# Shaping a nanobody for a bacterial zinc ribbon protein

The target is a putative zinc ribbon domain-containing protein from bacteria.

Target sequence: MDKFCYSCGAPLDMPDFKGISEDYCKFCIDEQGSIKPRDEIQAVVAEWLKTWQPNLNDKTALERAASYMKAMPAWAD

Starting nanobody, numbered sequentially along the chain: QLQLQESGPGLVKPSETLSLTCTVSGGSIISRGYLWSWIRQPPGKGLEWIGHILLGRTLDYNPSLENRVTISVDTSKNQFSLKLSSVTAADTAVYYCARIVFNPYGTEPLYYRGQGTLVTVSS

Folding the sequences together gives this model.
């Protein structure tokens, strides 16, 4: 079964990402078990995109990260 | 089990359009959390990401190629396609379709790819 973090899309069936939440990976929740701020997660996604998308500047990376996150249940509208 | 299969002509003339289709089985191209992607490897070079779609729509293209690339989807056939216009010898490569798993806390994307298809640009 493909289960994904509702915030960032990371695979929840992989031990490196699975935490105490059924819906969020361990990296997207804080010490209190609450979802981290959108802009913090967006910055992480943007840096990840830059590691494999060529010629991607910071502004474009942040824009692409925001667009991707709108497809995730936590950030849809 | 997820399978991705590339299909299309292996020989394309300069200035014409390269056209490939990826047929996906064992998963849906409109599923959340995946970037359905085209990548290529020119002879003697590393992998080059071309572009991807999410939820049946185009999100991003490689900036160096974006003026020549169109990625489209046929959800009824669970297929997505690549068109690369105005090709030159520099576009000769093994072309792969791939499903990139979104893993922002990793150093590289996890992906499943097809076996690849060689496309040669030649007269």
């Amino acid at each position: 079964m493909d289960k994904f973090c509702y915030s960032c899309g990371a695979p929840l069936d992989m031990p490196d990402f699975k935490g105490i939440s059924e819906d969020y990976c361990k990296f997207c929740i804080d010490e209190q078990g609450s979802i981290k701020p959108r802009d913090e997660i967006q910055a992480v996604v943007a840096e990840w995109l830059k590691t494999w998308q060529p010629n991607l500047n910071d502004k474009t990376a942040l824009e692409r990260a925001a667009s991707y996150m709108k497809a995730m249940p936590a950030w849809a509208d | 089990q997820l399978q991705l299969q590339e299909s299309g002509p292996g020989l394309v003339k300069p200035s014409e359009t390269l056209s490939l289709t990826c047929t996906v089985s064992g998963g849906s191209i409109i599923s959340r959390g995946y970037l359905w992607s085209w990548i290529r490897q020119p002879p003697g070079k590393g992998l080059e990401w071309i572009g991807h779609i999410l939820l049946g729509r185009t999100l991003d293209y490689n900036p160096s190629l974006e003026n020549r690339v169109t990625i489209s989807v046929d959800t009824s056939k669970n297929q997505f396609s690549l068109k690369l216009s105005s090709v030159t010898a520099a576009d000769t490569a093994v072309y792969y379709c791939a499903r990139i798993v979104f893993n922002p806390y990793g150093t590289e994307p996890l992906y499943y790819r097809g076996q690849g298809t060689l496309v040669t640009v030649s007269s």

All structures and changes in binding described here are computed predictions, and none has been measured at the bench.

## 1. P104A and Y105F

The first mutant alters two neighbors in the binder's CDR3. Pro104 rests on target Trp48. Tyr105 lies against target Phe17, Phe27 and Val44, and hydrogen-bonds to the Phe27 backbone.

The mutant comes out about level in predicted affinity, so the starting design remains the running best. Ala104 meets target Phe17 and Phe27, while Phe105 touches those rings plus Asp16 and Lys26. The rearranged packing may offset the lost hydrogen bond.

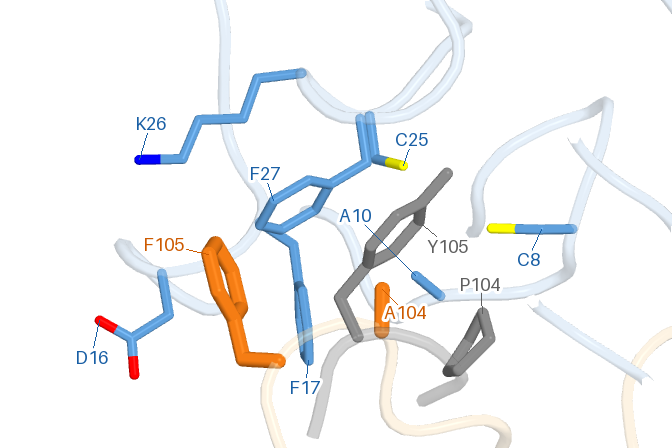
P104A and Y105F, with old side chains in gray, new ones in orange, and target residues including Asp16, Phe17, Lys26 and Phe27 in blue. The close-ups each come from a single predicted structure, whose polar contacts are dashed; only those that persist from model to model count as bonds in the text.

## 2. Y34F and V101Y

In CDR1, Tyr34 touches target Asp2 and forms a hydrogen bond with it. In CDR3, Val101 sits against target Pro11.

With these replacements, the binder's modelled affinity rises, and the mutant becomes the running best. Phe34, lacking the hydroxyl, trades Asp2 for target Phe4, while Tyr101 stays on Pro11. Pairing two nonpolar rings may be worth more than the polar contact, although contacts shift elsewhere too and neither replacement is tested alone.

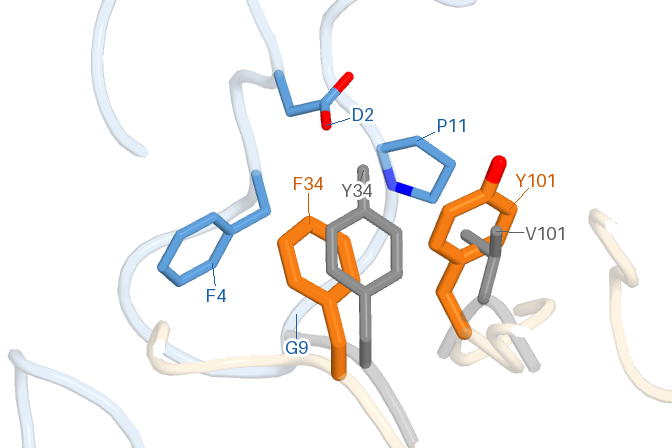
Y34F and V101Y beside target Asp2, Phe4, Gly9 and Pro11.

## 3. F102P and Y105R

Binder Phe102 nestles among target Cys8, Val44, Val45 and Trp48. Binder Tyr105 now contacts target Asp16, Phe17 and Phe27, with hydrogen bonds to Lys26 and the Asp16 backbone.

Once both replacements are in the sequence, affinity is expected to be lower, and they are dropped. Pro102 touches target Gly9, Ala10, Trp48 and Tyr68 but misses the valines, and Arg105 only grazes Phe27. Proline is probably too short to fill the hydrophobic space a phenyl ring occupies, though the lost tyrosine contacts may also count.

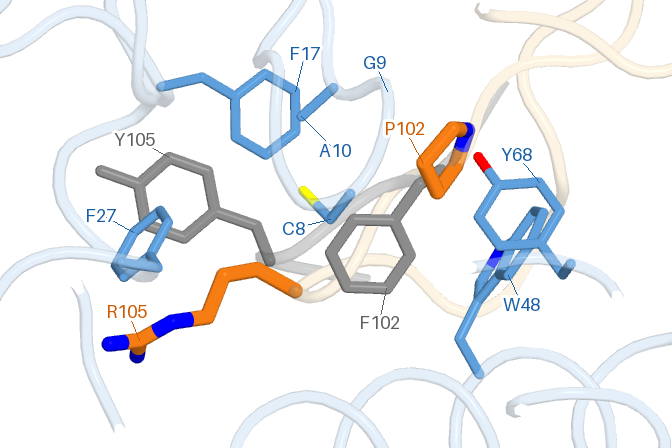
F102P and Y105R with target Cys8, Phe17, Phe27, Trp48 and Tyr68.

## 4. R32K and E108W

Arg32 in CDR1 lies along target Ala71 and Pro73. Glu108 in CDR3 just brushes target Trp48.

This pair gives a predicted loss of affinity, leaving the running best unchanged. Lys32 keeps the positive charge but only skims target Phe4, Ala71 and Ala76. Trp108 reaches target Trp52, while binder Pro104 leaves target Ala10. The added aromatic contact apparently fails to make up for looser packing elsewhere.

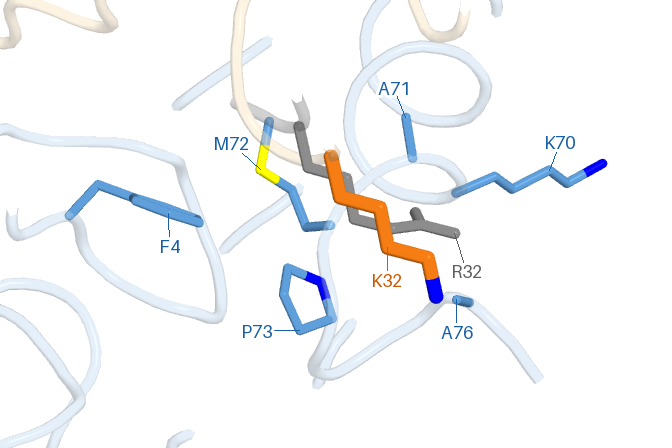
R32K near target Phe4, Ala71, Pro73 and Ala76.

## 5. P104D and Y105L

In the running best, Pro104 fits against target Ala10, Phe17 and Phe27. Tyr105 shares those rings and hydrogen-bonds to target Asp16 and Lys26.

When the binder is modified this way, its computed affinity falls, and the mutant is set aside. Asp104 retains only Phe27, and Leu105 touches Asp16 and Phe17 without hydrogen bonds. A carboxylate is costly to strip of water, so it plausibly suits this aromatic patch poorly, but the leucine may share the blame.

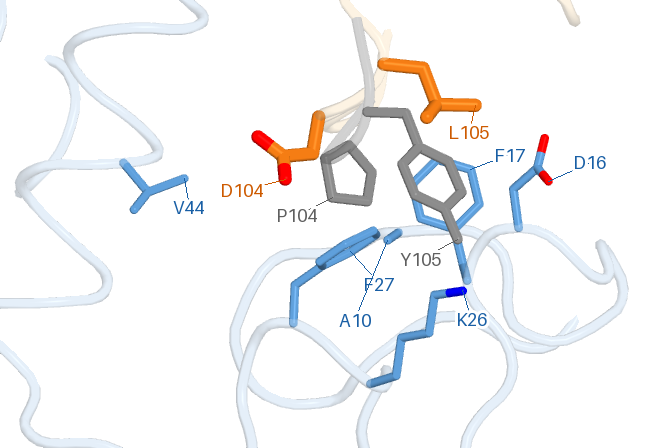
P104D and Y105L facing target Ala10, Asp16, Phe17, Lys26 and Phe27.

## 6. G33F and N103T

Gly33 in CDR1 has no side chain and makes only glancing contact with target Phe4, Tyr68, Ala71 and Met72. Asn103 in CDR3 lightly touches target Phe17 and Trp48.

With both in place, predicted affinity is higher, and this becomes the running best. Phe33 settles among target Phe4, Gly9, Met72 and Pro73. Thr103 leans on Phe17 and hydrogen-bonds to Trp48. Filling a vacant nonpolar site with a ring is an appealing explanation, though threonine may contribute.

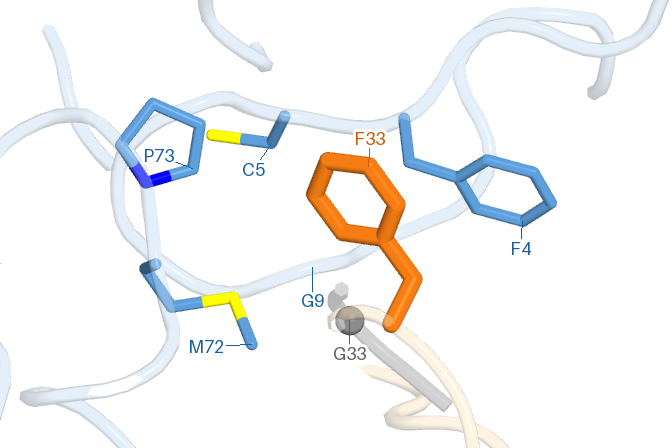
G33F among target Phe4, Cys5, Gly9, Met72 and Pro73.

## 7. F33G and I100P

Binder Phe33 occupies the site around target Phe4 and Met72, while Ile100 in CDR3 spans target Trp48 and Trp52.

The result is a large predicted loss, and the running best stands. Gly33 makes only faint contacts, Pro100 keeps Trp52 alone, and binder Thr103 loses its hydrogen bond to Trp48. Thinning two hydrophobic contacts at once probably explains the drop, and proline may also strain the loop.

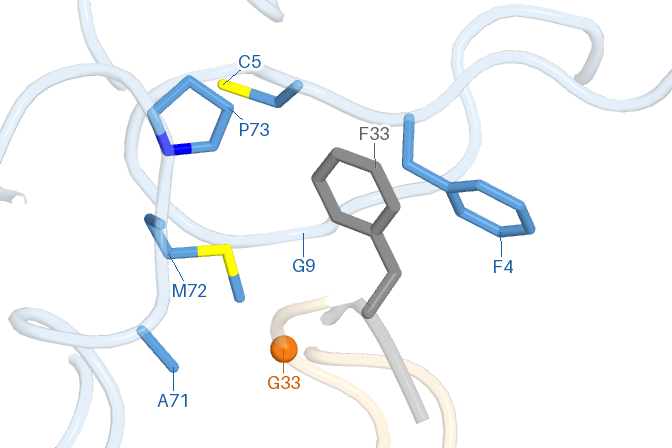
F33G with target Phe4, Gly9, Ala71, Met72 and Pro73.

## 8. F33W and F34L

Both of these CDR1 phenylalanines touch target Phe4, and Phe33 also meets target Gly9, Met72 and Pro73.

Under these replacements, modelled affinity falls, so both phenylalanines stay. Trp33 keeps the old partners and adds target Cys5 and Tyr6, but Leu34 has no lasting contact with the target. Either the ring at 34 matters or tryptophan fits less comfortably at 33. Touching more residues at one position does not guarantee a better design.

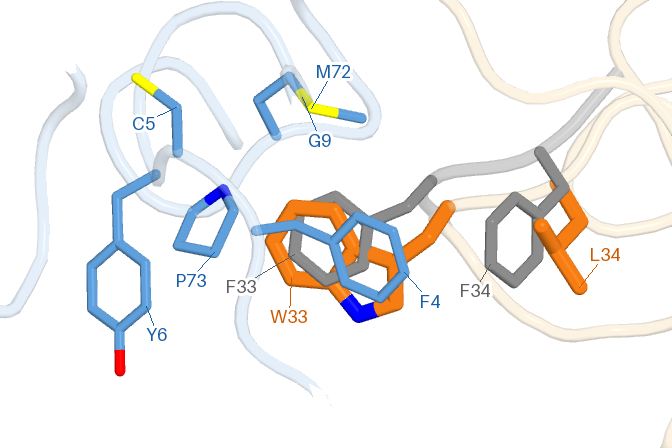
F33W and F34L beside target Phe4, Cys5, Tyr6, Met72 and Pro73.

## 9. F33G and Y101P

This mutant removes the binder's Phe33 ring from its site by target Phe4 and Met72. It also puts proline in place of Tyr101, which rests on target Pro11.

Once these are introduced, expected affinity is far lower, and neither is kept. The binder cannot be placed reliably on the target, so there are no new contacts to interpret. Losing a ring while restricting the CDR3 backbone is a possible cause.

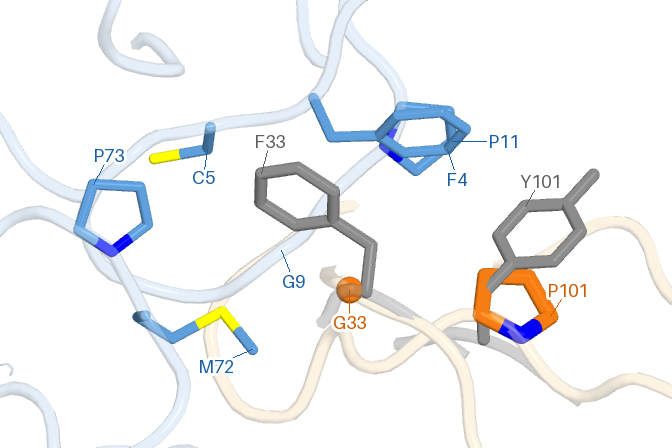
F33G and Y101P overlaid on the earlier design's pose, with target Phe4, Pro11, Met72 and Pro73.

## 10. Y101V and Y105R

At this stage, the two CDR3 tyrosines have simple roles: Tyr101 contacts target Pro11, and Tyr105 contacts target Phe27.

The mutant brings a predicted gain and takes over as the running best. Val101 touches target Phe4 as well as Pro11, and Arg105 lies against Phe27. Valine may fit better now that CDR1 has changed, but these small contact differences do not settle the cause. Y105R also appeared in mutant 3, so a replacement from a losing pair can still belong to a winning one.

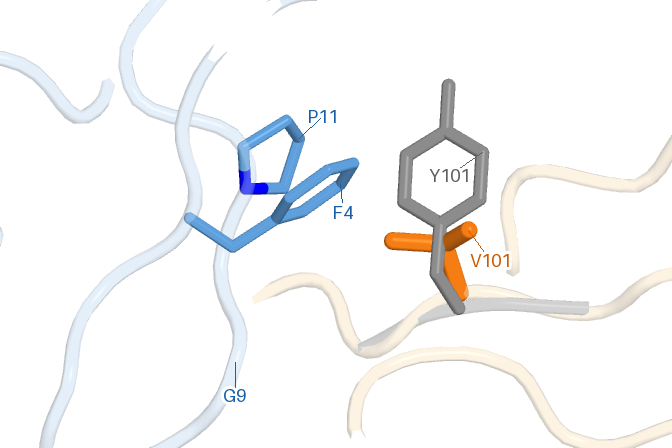
Y101V next to target Phe4, Gly9 and Pro11.

## 11. R32L and F102E

Binder Arg32 runs along target Ala71 and Pro73 and hydrogen-bonds to the Ala71 backbone. Binder Phe102 is surrounded by target Cys8, Gly9, Ala10, Val45 and Trp48.

With the binder so altered, its computed affinity falls sharply, and the running best is retained. No trustworthy bound arrangement emerges. Putting a negative charge into the hydrophobic site at 102 is the likeliest problem, and leucine at 32 also has no side-chain hydrogen bond to offer.

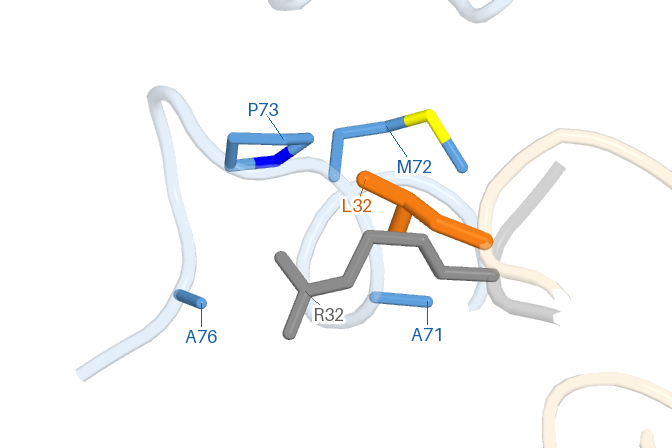
R32L superimposed on the earlier design's pose, near target Ala71, Met72, Pro73 and Ala76.

## 12. L54H and V101I

Leu54 in CDR2 touches target Tyr68 and Ala71. Binder Val101 sits against target Phe4 and Pro11.

With these in the sequence, predicted affinity is essentially unchanged, and the mutant is not carried forward. His54 keeps Tyr68 but loses Ala71, while Ile101 has the same partners as valine. Both sites seem to tolerate a modest change in shape.

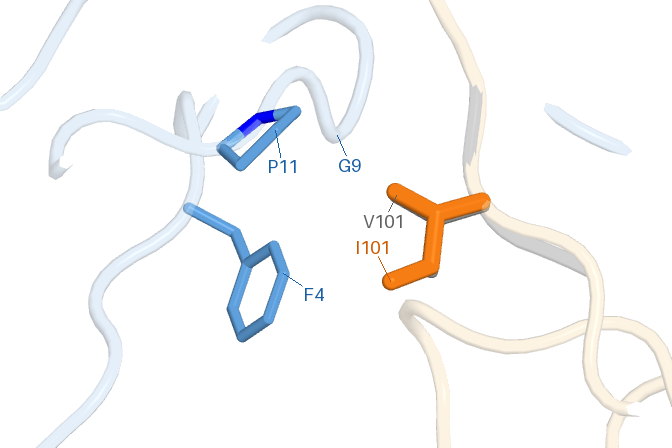
V101I alongside target Phe4, Gly9 and Pro11.

## 13. L55Q, T58I and T103N

In CDR2, Leu55 contacts target Ala71 and Thr58 contacts target Ser67. In CDR3, Thr103 touches target Phe17 and hydrogen-bonds to Trp48.

The trio yields a gain in predicted affinity and becomes the running best. Yet Gln55 and Asn103 only graze the old partners, and Ile58 has no stable contact. The additions lie elsewhere in the binder: Arg105 forms a salt bridge with target Asp16, the Thr107 backbone hydrogen-bonds to target Trp48, and Leu110 reaches target Pro11. The benefit may therefore be indirect, through a resettling of CDR3.

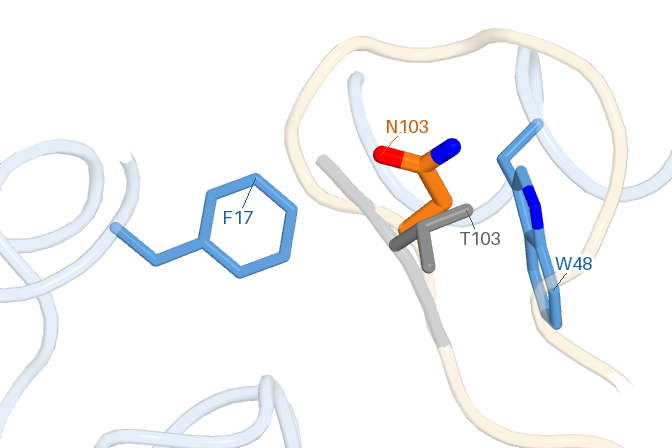
T103N with target Phe17 and Trp48.

## 14. L35V and V101M

Leu35 in CDR1 reaches an aromatic cluster made of target Trp48, Trp52 and Tyr68. Binder Val101 still touches target Phe4 and Pro11.

After these replacements, modelled affinity drops, and the mutant is discarded. Met101 preserves its partners, but Val35 reaches only Tyr68. The salt bridge and backbone hydrogen bond just gained also vanish. Valine at 35 is probably too short for the tryptophans, though an effect of methionine cannot be excluded.

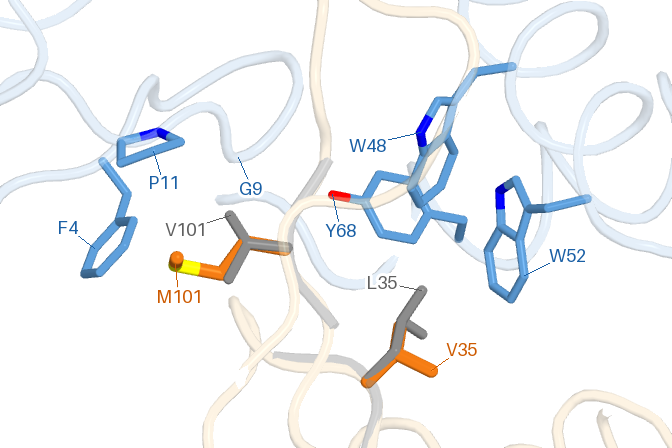
L35V and V101M with target Phe4, Pro11, Trp48, Trp52 and Tyr68.

## 15. R32S and F33Y

Binder Arg32 packs along target Ala71 and Pro73 and hydrogen-bonds to the Ala71 backbone. Its neighbor Phe33 contacts target Phe4, Gly9, Met72 and Pro73.

Once both are replaced, affinity is expected to be about the same, so the running best holds. Ser32 preserves the hydrogen bond without the packing, and Tyr33 keeps all the ring's partners. This suggests that a positive charge at 32 is dispensable.

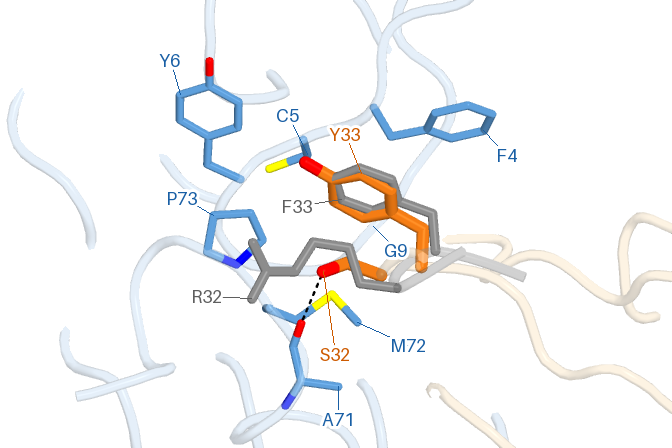
R32S and F33Y near target Phe4, Gly9, Ala71, Met72 and Pro73.

## 16. Y61F, F102L and L110T

Tyr61 in CDR2 hydrogen-bonds through its backbone to target Arg64. In CDR3, Phe102 contacts target Cys8, Ala10, Val45 and Trp48, and Leu110 covers target Pro11 and Phe17.

This combination shows a predicted loss and is not adopted. Phe61 keeps the backbone bond, Leu102 moves over to target Leu49, Trp52 and Tyr68, and Thr110 has no consistent partner. Binder Ile100, Thr107 and Pro109 also lose contacts with Trp48. Poorer hydrophobic packing across CDR3 is the likely cost.

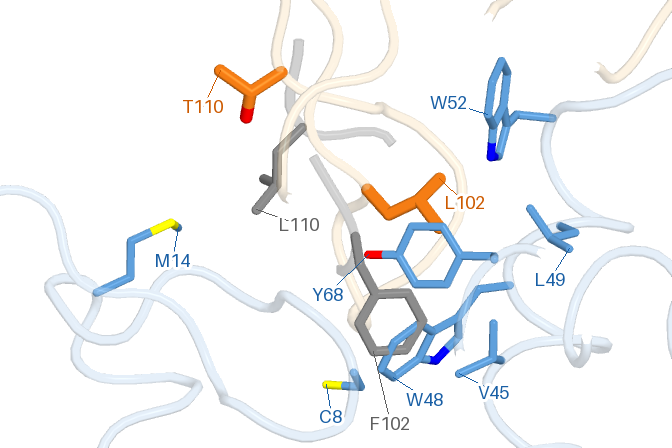
F102L and L110T with target Cys8, Met14, Val45, Trp48, Leu49, Trp52 and Tyr68.

## 17. D60Y, N103Y and P109W

Asp60 in CDR2 forms a salt bridge with target Arg64. In CDR3, Asn103 brushes target Phe17 and Trp48, while Pro109 rests on target Trp48 and Trp52.

With three aromatic residues introduced, computed affinity falls steeply, and the running best stays. Tyr60 touches Arg64 but cannot pair with its charge. Tyr103 meets target Met14 and Phe17, Trp109 keeps only Trp52, and other CDR3 contacts disappear. The lost salt bridge and a crowded loop may both contribute.

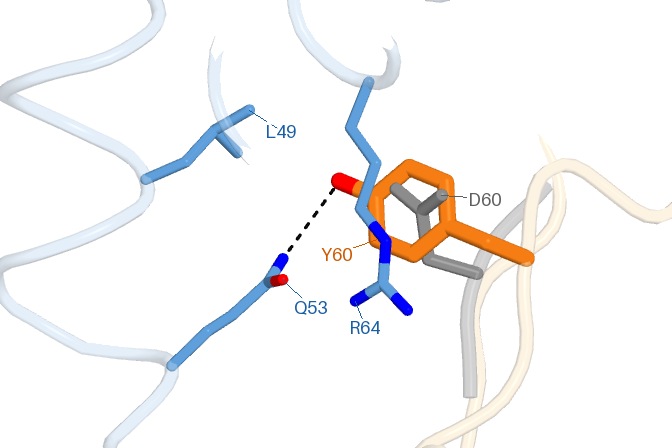
D60Y beside target Leu49, Gln53 and Arg64.

## The resulting design and what the target wants

The best design overall is mutant 13, which is predicted to bind far better than the starting nanobody. It carries G33F, Y34F, L55Q, T58I and Y105R, with positions 101 and 103 back at their original residues.

Final sequence: QLQLQESGPGLVKPSETLSLTCTVSGGSIISRFFLWSWIRQPPGKGLEWIGHILQGRILDYNPSLENRVTISVDTSKNQFSLKLSSVTAADTAVYYCARIVFNPRGTEPLYYRGQGTLVTVSS

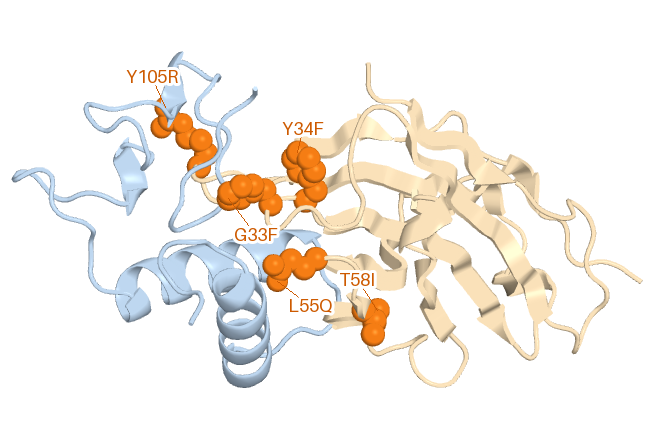
The final complex, with the target in pale blue, the binder in pale orange, and side chains that differ from the start as orange spheres.

The predictions favor a largely hydrophobic binding surface. In CDR1, that means an aromatic ring at 33 for target Phe4, Met72 and Pro73, with Phe34 alongside. Binder Leu35, Ile100 and Pro109 cover target Trp48 and Trp52, helped at Trp52 by framework Trp49. Phenylalanine is favored at 102, where every mutant replacing it fares worse, although each also carries other changes. Compact nonpolar residues, Val101 and Pro104, suit the binder positions facing target Pro11 and Phe27.

Around this core, the favored design pairs binder Asp60 with target Arg64 and binder Arg105 with target Asp16. Position 32 hydrogen-bonds to the target's Ala71 backbone, which serine can do as well as arginine.

The predictions disfavor mutants with acidic residues at 102 or 104, proline at 100 to 102, smaller side chains at 33 to 35, or bulky aromatics placed together at 60, 103 and 109. Because the replacements always come in groups, these position-by-position preferences remain inferences.